Designing a minibinder for a ferritin-like diiron protein

The binder covers a mostly helical surface of its target, a ferritin-like diiron domain-containing protein from the Cyanobacteriota/Melainabacteria group. Hydrophobic side chains run along this surface, with charged residues and loops around them. The binder has 67 residues and three helices.

Target sequence: MDKTNEKLIKALNQDLEKEMAGIVRYLHHSFIVFGPNRGPLVQMFRSQANESMAHAIQLGEKITALGGHPTVKVDQVFEPGHQTVEDMLSEDLKAEKHQLELYTQQLKEFGEYNLPMKLMLEQIIVSEQTHVEEMEKYLRTSNKDLMVMDGYKRKG

Starting binder sequence: DDFASDEELRSLAESFKRNFEEAAAKGYPGEAVAEAMIKLLEKDIEFLKGTEEGEEAARFLKYLRAS

Here is the predicted structure of the unmutated complex.
């Protein structure tokens, strides 16, 4: 295995760890979310979990094609303790922005010499940017609702 | 209202279960993701005990584990 492939495999496995964590995190958020926007937020979170699964499969297949072994490590996910929509969106947004930074760096470093890799990274970057934009919109709306609807409680 | 129907939860669980199985067959560690998900959902169900959210999560987990 040449050193360029080793570096790329290592980078893709870091991405894979985060995408696997995203599957778990988004699905977890979809079950614990509450408040007046629960319905649309549940749909968004579950859609984003599915997209993280699709990205993980792409990454795993690429790693295998390069002669690497896809990692079994799932990156850390926050345990139950997040109660507000703002907390969930902020956590998810931070993770997605970090992933976007990593993918962008990898595109710059590896994309010029490997067209299929470039195309894959570009597609994932667009997907991640869309997720960021969706969450930023909800975060702005949630902040307004939080100010007006302080004290909203879970159905129970 | 804001909670998925039984059919929707079953479909969601089947979709993830199929994806984990396909990933495992291709050498990608779908089992690791499934294990992490189950572990966290068990904590969610306990945290949400007595709520509709908790009941929804419990039904999803039941379908995710079904053979």

All structures here are modelled, and every effect on binding comes from a computed score of the interface rather than from an experiment. Each variant makes one swap in the binder and is compared with the best design so far.

What does Val33→Glu do in the binder's second helix?

Prediction: The variant is inferior by the score. Valine rests against the target's Met20 and Ile23, and glutamate reaches the same pair. The likely cost is holding a charge against two nonpolar side chains.

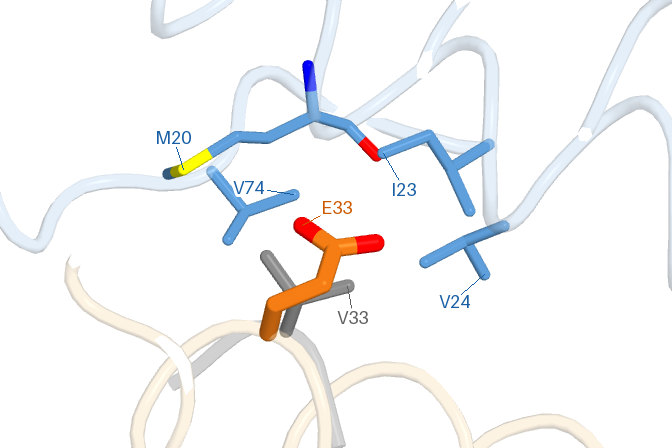
Val33→Glu, with the old side chain in gray, the new one in orange and target Met20, Ile23, Val24 and Val74 in blue. Throughout, dashed lines are the polar contacts of just the one model drawn; some don't hold up in repeat predictions, and the text doesn't count them.

How does Glu56→Gln, in the third helix, affect the design?

Prediction: A far weaker binder is expected. Glu56 lies against target Phe31 and forms salt bridges with target Arg38 and Arg46. The variant cannot be placed on the target with confidence, so its contacts are unknown. Glutamine is similar in size but neutral, which suggests that the negative charge matters.

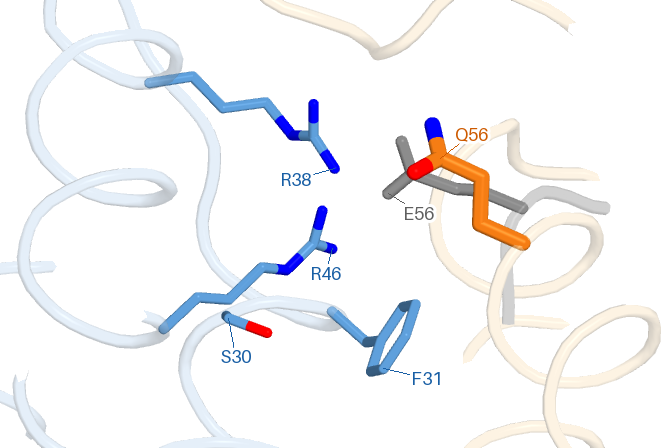
Glu56→Gln, with the variant overlaid on the earlier design's pose, near target Phe31, Arg38 and Arg46.

What follows from Phe3→Tyr in the binder's opening loop?

Prediction: This variant is predicted to bind better. Both rings lie against target Arg38, while binder Asp2 stops packing against that arginine. The added hydroxyl may suit a polar edge of the site, though no new hydrogen bond appears to explain the gain. Tyr3 is carried forward.

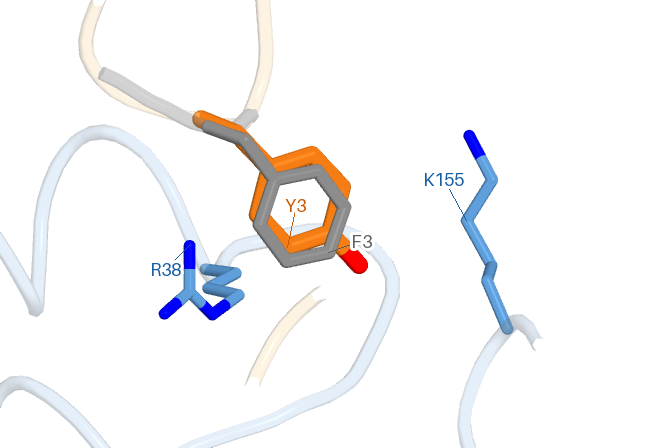
Phe3→Tyr beside target Arg38 and Lys155.

What happens with Tyr28→Arg, in the loop between the first two helices?

Prediction: By the score, it is far inferior. Tyrosine contacts target Leu16, Met20, Met53 and Ala56, whereas arginine only grazes target Val72. Binder Pro29 also loses its packing against target Val72, as does binder Lys43 against target Glu79. A long, positive side chain probably fits poorly near this nonpolar patch.

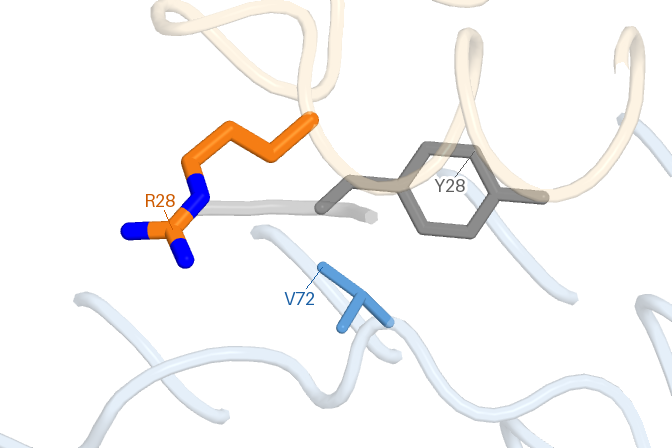
Tyr28→Arg near target Val72, with the old binder overlaid on the new pose.

How does Leu48→Asn fare, late in the second helix?

Prediction: It is predicted to bind much worse. Leucine sits against target Ile32 and Arg154, but the polar asparagine hardly reaches Ile32. New contacts elsewhere, including binder Leu9 with target Phe31, apparently cannot replace that hydrophobic packing.

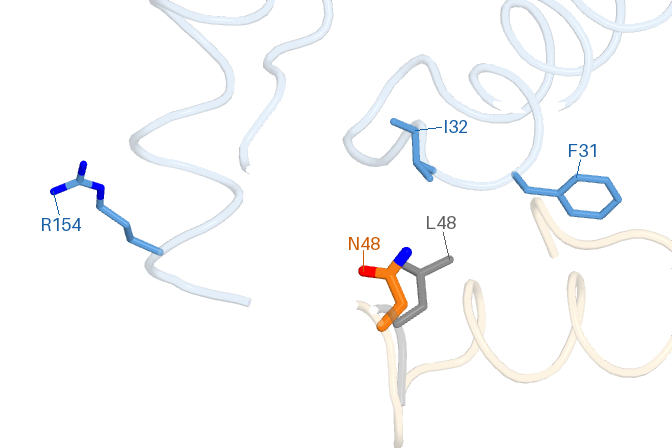
Leu48→Asn with target Phe31, Ile32 and Arg154.

What is the effect of Glu53→Leu in the third helix?

Prediction: The variant is expected to be a much weaker binder. Either side chain touches target Arg38, and binder Phe16 loses contact with target Ala49. These small changes do not explain so large a drop, although leucine may be a poor neighbour for the charged arginine.

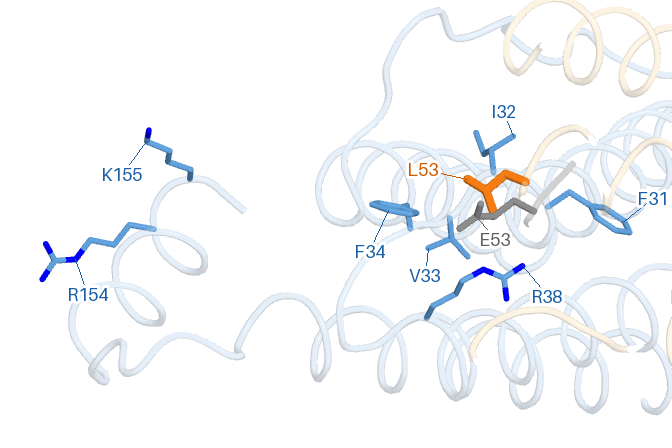
Glu53→Leu among target Phe31, Phe34, Arg38, Arg154 and Lys155.

What does Phe47→Asn do in the second helix?

Prediction: The score is about the same, and Phe47 stays. Its ring lies on target Pro80 and Gly81, while asparagine makes no lasting contact. Binder Asp2 regains its packing against target Arg38. The ring therefore seems to add little, or its loss is offset.

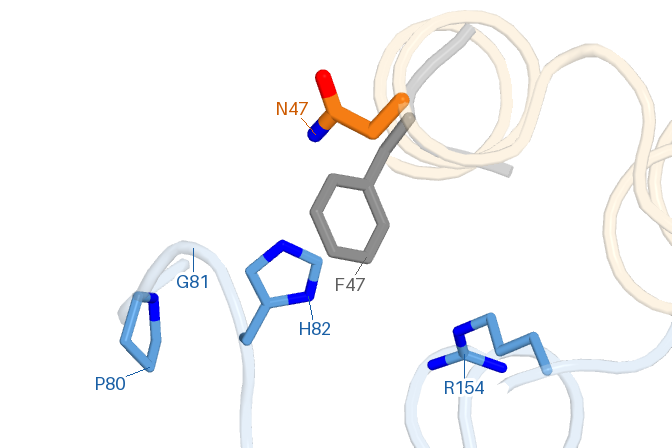
Phe47→Asn near target Pro80, Gly81, His82 and Arg154.

How does the design respond to Phe60→Tyr in the third helix?

Prediction: Much worse binding is predicted. Phenylalanine touches target Leu27 and Phe31, and tyrosine keeps only Phe31. Binder Met37 gains target Val24, but binder Phe16 loses target Ala49. This hydrophobic patch probably has neither room nor a partner for a hydroxyl.

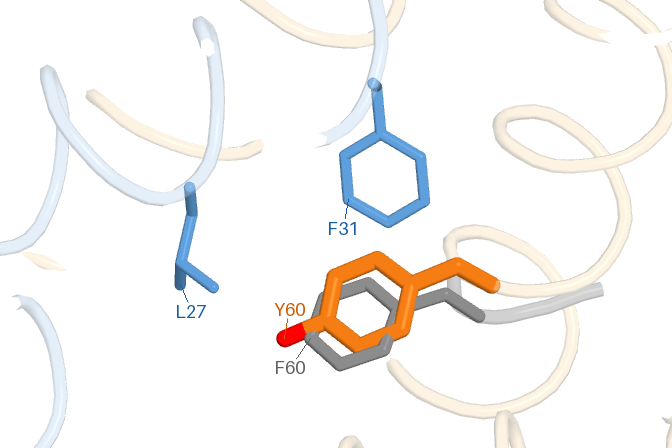
Phe60→Tyr beside target Leu27 and Phe31.

What comes of Val33→Ile in the second helix?

Prediction: It is expected to be a weaker binder. Isoleucine keeps target Met20 and Ile23 and adds target Met53, but binder Glu22 now sits near the like charge of target Glu61. The extra bulk may shift the binder unfavorably. Both replacements for Val33 are larger than it, so space may be limited.

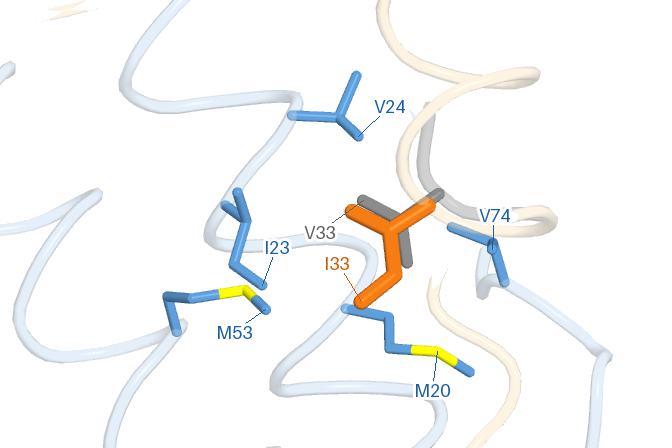
Val33→Ile with target Met20, Ile23, Val24 and Met53.

What about Leu40→Tyr, in the middle of the second helix?

Prediction: The swap is far inferior by the score. Leucine meets target Val24, His28, Val77 and Pro80, while tyrosine retains just the valines. Binder Lys43 also stops packing against target Glu79. The large, flat ring seems unable to fit where the branched leucine does.

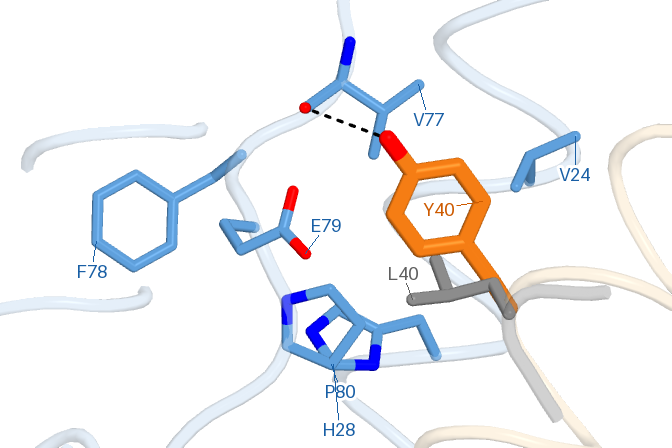
Leu40→Tyr among target Val24, His28, Val77, Glu79 and Pro80.

How does Glu56→Leu fare in the third helix?

Prediction: This variant is predicted to bind far worse, and modelling finds no reliable arrangement of the complex. Leucine might suit target Phe31, but it cannot form glutamate's salt bridges to target Arg38 and Arg46. As with glutamine, the missing charge is the likely cause.

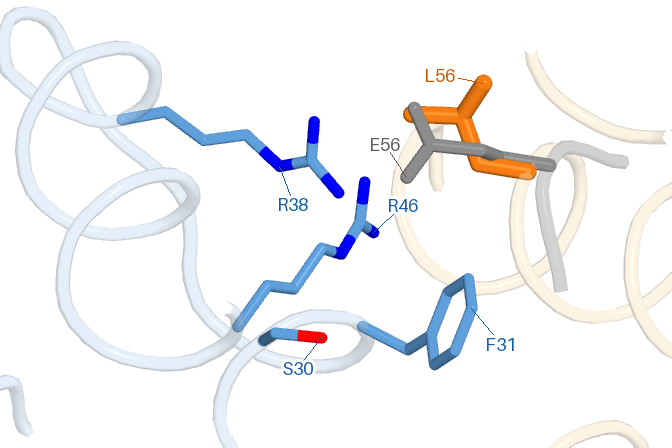
Glu56→Leu, with the variant superimposed on the earlier design's pose, near target Phe31, Arg38 and Arg46.

What does Glu52→Thr do at the start of the third helix?

Prediction: Expected binding is essentially unchanged, so Glu52 remains. Both residues form a backbone-to-backbone hydrogen bond with target Lys155. That bond uses no side-chain atoms, which probably explains the tolerance.

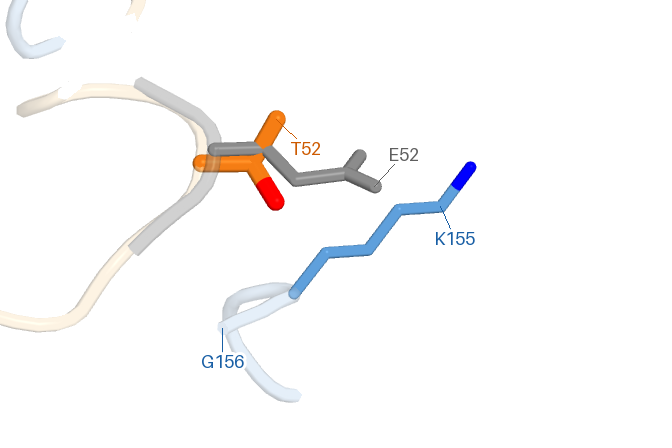
Glu52→Thr next to target Lys155 and Gly156.

What is the effect of Met37→Val in the second helix?

Prediction: The variant is superior by the score. Methionine touches target Leu27, while valine touches both Leu27 and Val24. Salt bridges appear between binder Asp2 and target Lys155 and between binder Glu53 and target Arg154, although binder Lys26 stops packing against target Glu61. The compact side chain may let the binder seat more snugly. Val37 joins Tyr3 in the best design so far.

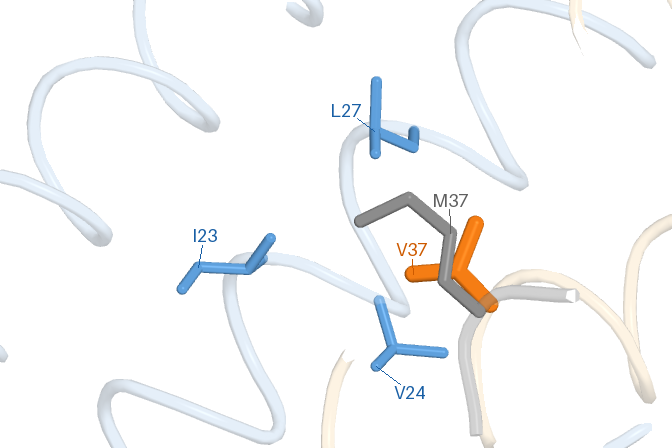
Met37→Val beside target Ile23, Val24 and Leu27.

What does the loop swap Tyr28→Arg do with Val37 in place?

Prediction: Again a far weaker binder is expected. Tyrosine now lies against target Gly60, Glu61 and Pro70 and hydrogen-bonds to the Glu61 backbone, while arginine merely brushes target Val72. Binder Pro29 trades target Val72 for Pro70, and binder Asp2 and Tyr3 lose target Lys155. Arginine seems to unsettle the interface beyond its own loop.

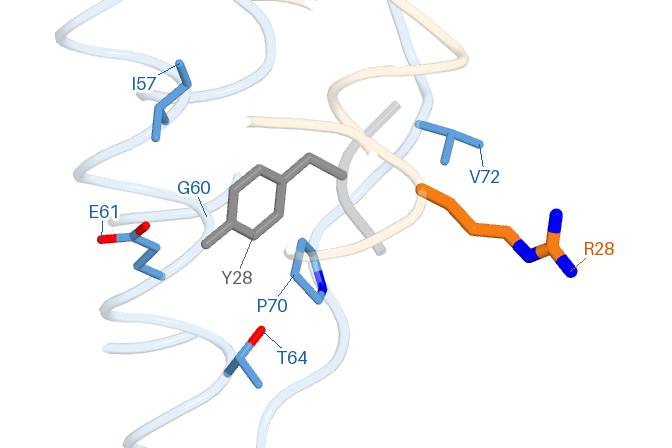
Tyr28→Arg with target Gly60, Glu61, Pro70 and Val72.

How does Glu53→Asn, in the third helix, compare?

Prediction: It is predicted to bind about equally well, and Glu53 is kept. Glutamate's salt bridge to target Arg154 gives way to hydrogen bonds with the backbone of target Phe31 and Val33, plus contact with target Phe34. One set of polar contacts appears to substitute for another, an option that leucine's side chain lacks.

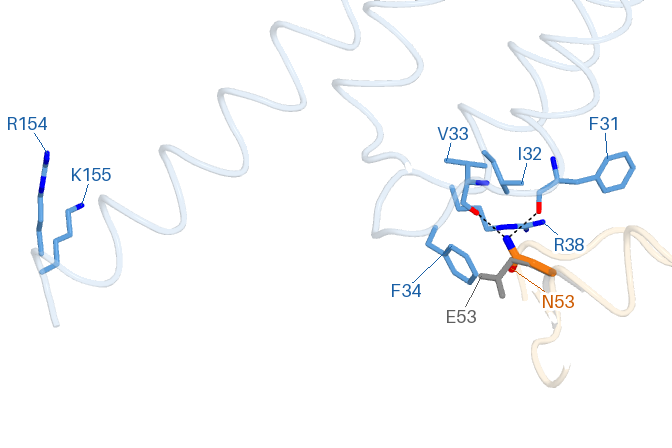
Glu53→Asn among target Phe31, Val33, Phe34 and Arg154.

What happens with Ala36→Lys in the second helix?

Prediction: The two designs are about level by the score, so Ala36 stays. Alanine scarcely reaches target Val24, whereas lysine extends to target Val74. The salt bridge between binder Glu53 and target Arg154 disappears, perhaps cancelling any gain.

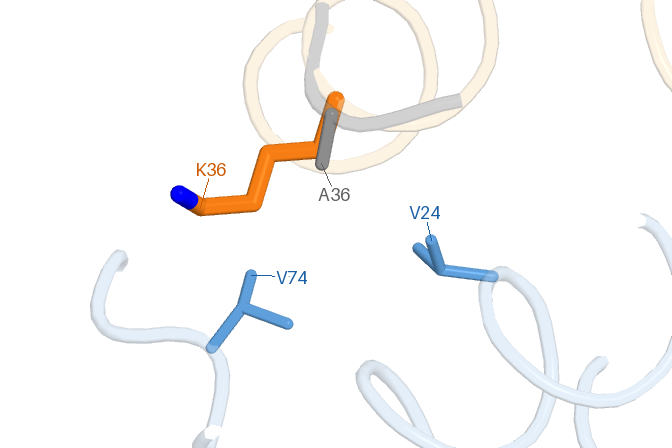
Ala36→Lys near target Val24 and Val74.

What follows from Asn19→Phe in the first helix?

Prediction: Neither a stronger nor a weaker binder is expected, and Asn19 remains. Asparagine touches only target Met53, while the ring also covers target Met20, Ile23, Ala56 and Ile57. However, binder Glu22 approaches the negative charge of target Glu61, binder Phe16 loses target Ala49, and binder Asp2 and Tyr3 lose target Lys155. These costs may balance the wider hydrophobic contact.

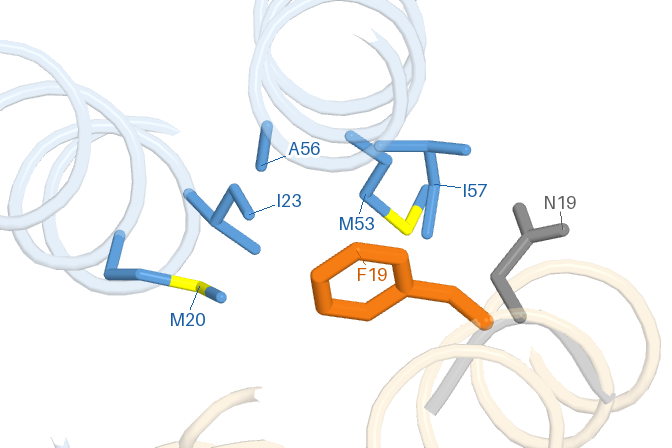
Asn19→Phe with target Met20, Ile23, Met53, Ala56 and Ile57.

What does Tyr28→Asn do in the loop after the first helix?

Prediction: Modelled binding is about the same, and Tyr28 is retained. Asparagine keeps only the contact with target Gly60, and binder Glu53 loses its salt bridge to target Arg154. The ring thus seems dispensable, so arginine's penalty more likely comes from its own length or charge.

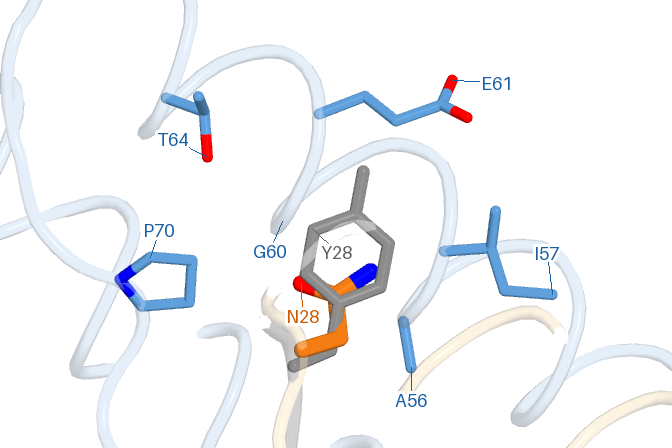
Tyr28→Asn near target Gly60, Glu61, Thr64 and Pro70.

The best design overall is Phe3→Tyr + Met37→Val. It is predicted to bind far better than the starting design, and its interface is modelled with confidence.

Final binder sequence: DDYASDEELRSLAESFKRNFEEAAAKGYPGEAVAEAVIKLLEKDIEFLKGTEEGEEAARFLKYLRAS

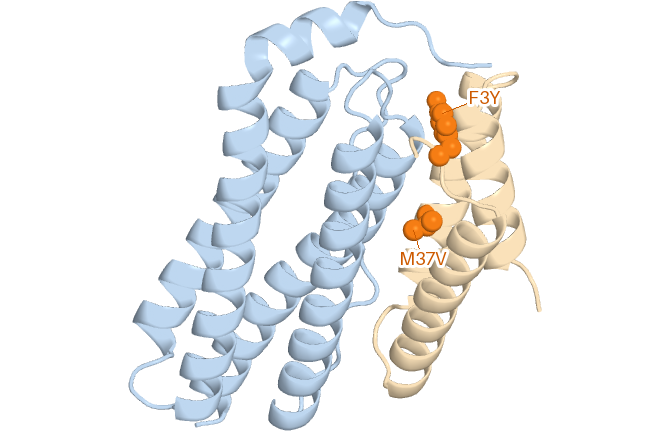
The final complex, with the target in pale blue, the binder in pale orange and the side chains from Phe3→Tyr + Met37→Val as orange spheres.

For this target, the predictions favor closely fitted hydrophobic side chains over its Met20, Ile23, Val24, Leu27, Phe31 and Ile32. On the binder, that means compact valines at 33 and 37, leucines at 40 and 48, and phenylalanine at 60. They also favor negatively charged glutamate at binder position 56, facing target Arg38 and Arg46, and tyrosine at position 3, beside target Arg38 and Lys155. Binder position 53 does well with a polar residue, either glutamate or asparagine, while positions 19, 36, 47 and 52 accept the swaps tried without benefit.

The changes to avoid in the binder, according to the predictions, are removing the charge at 56, adding charge or bulk at 33, and placing tyrosine at 40 or 60, asparagine at 48, leucine at 53 or arginine at 28.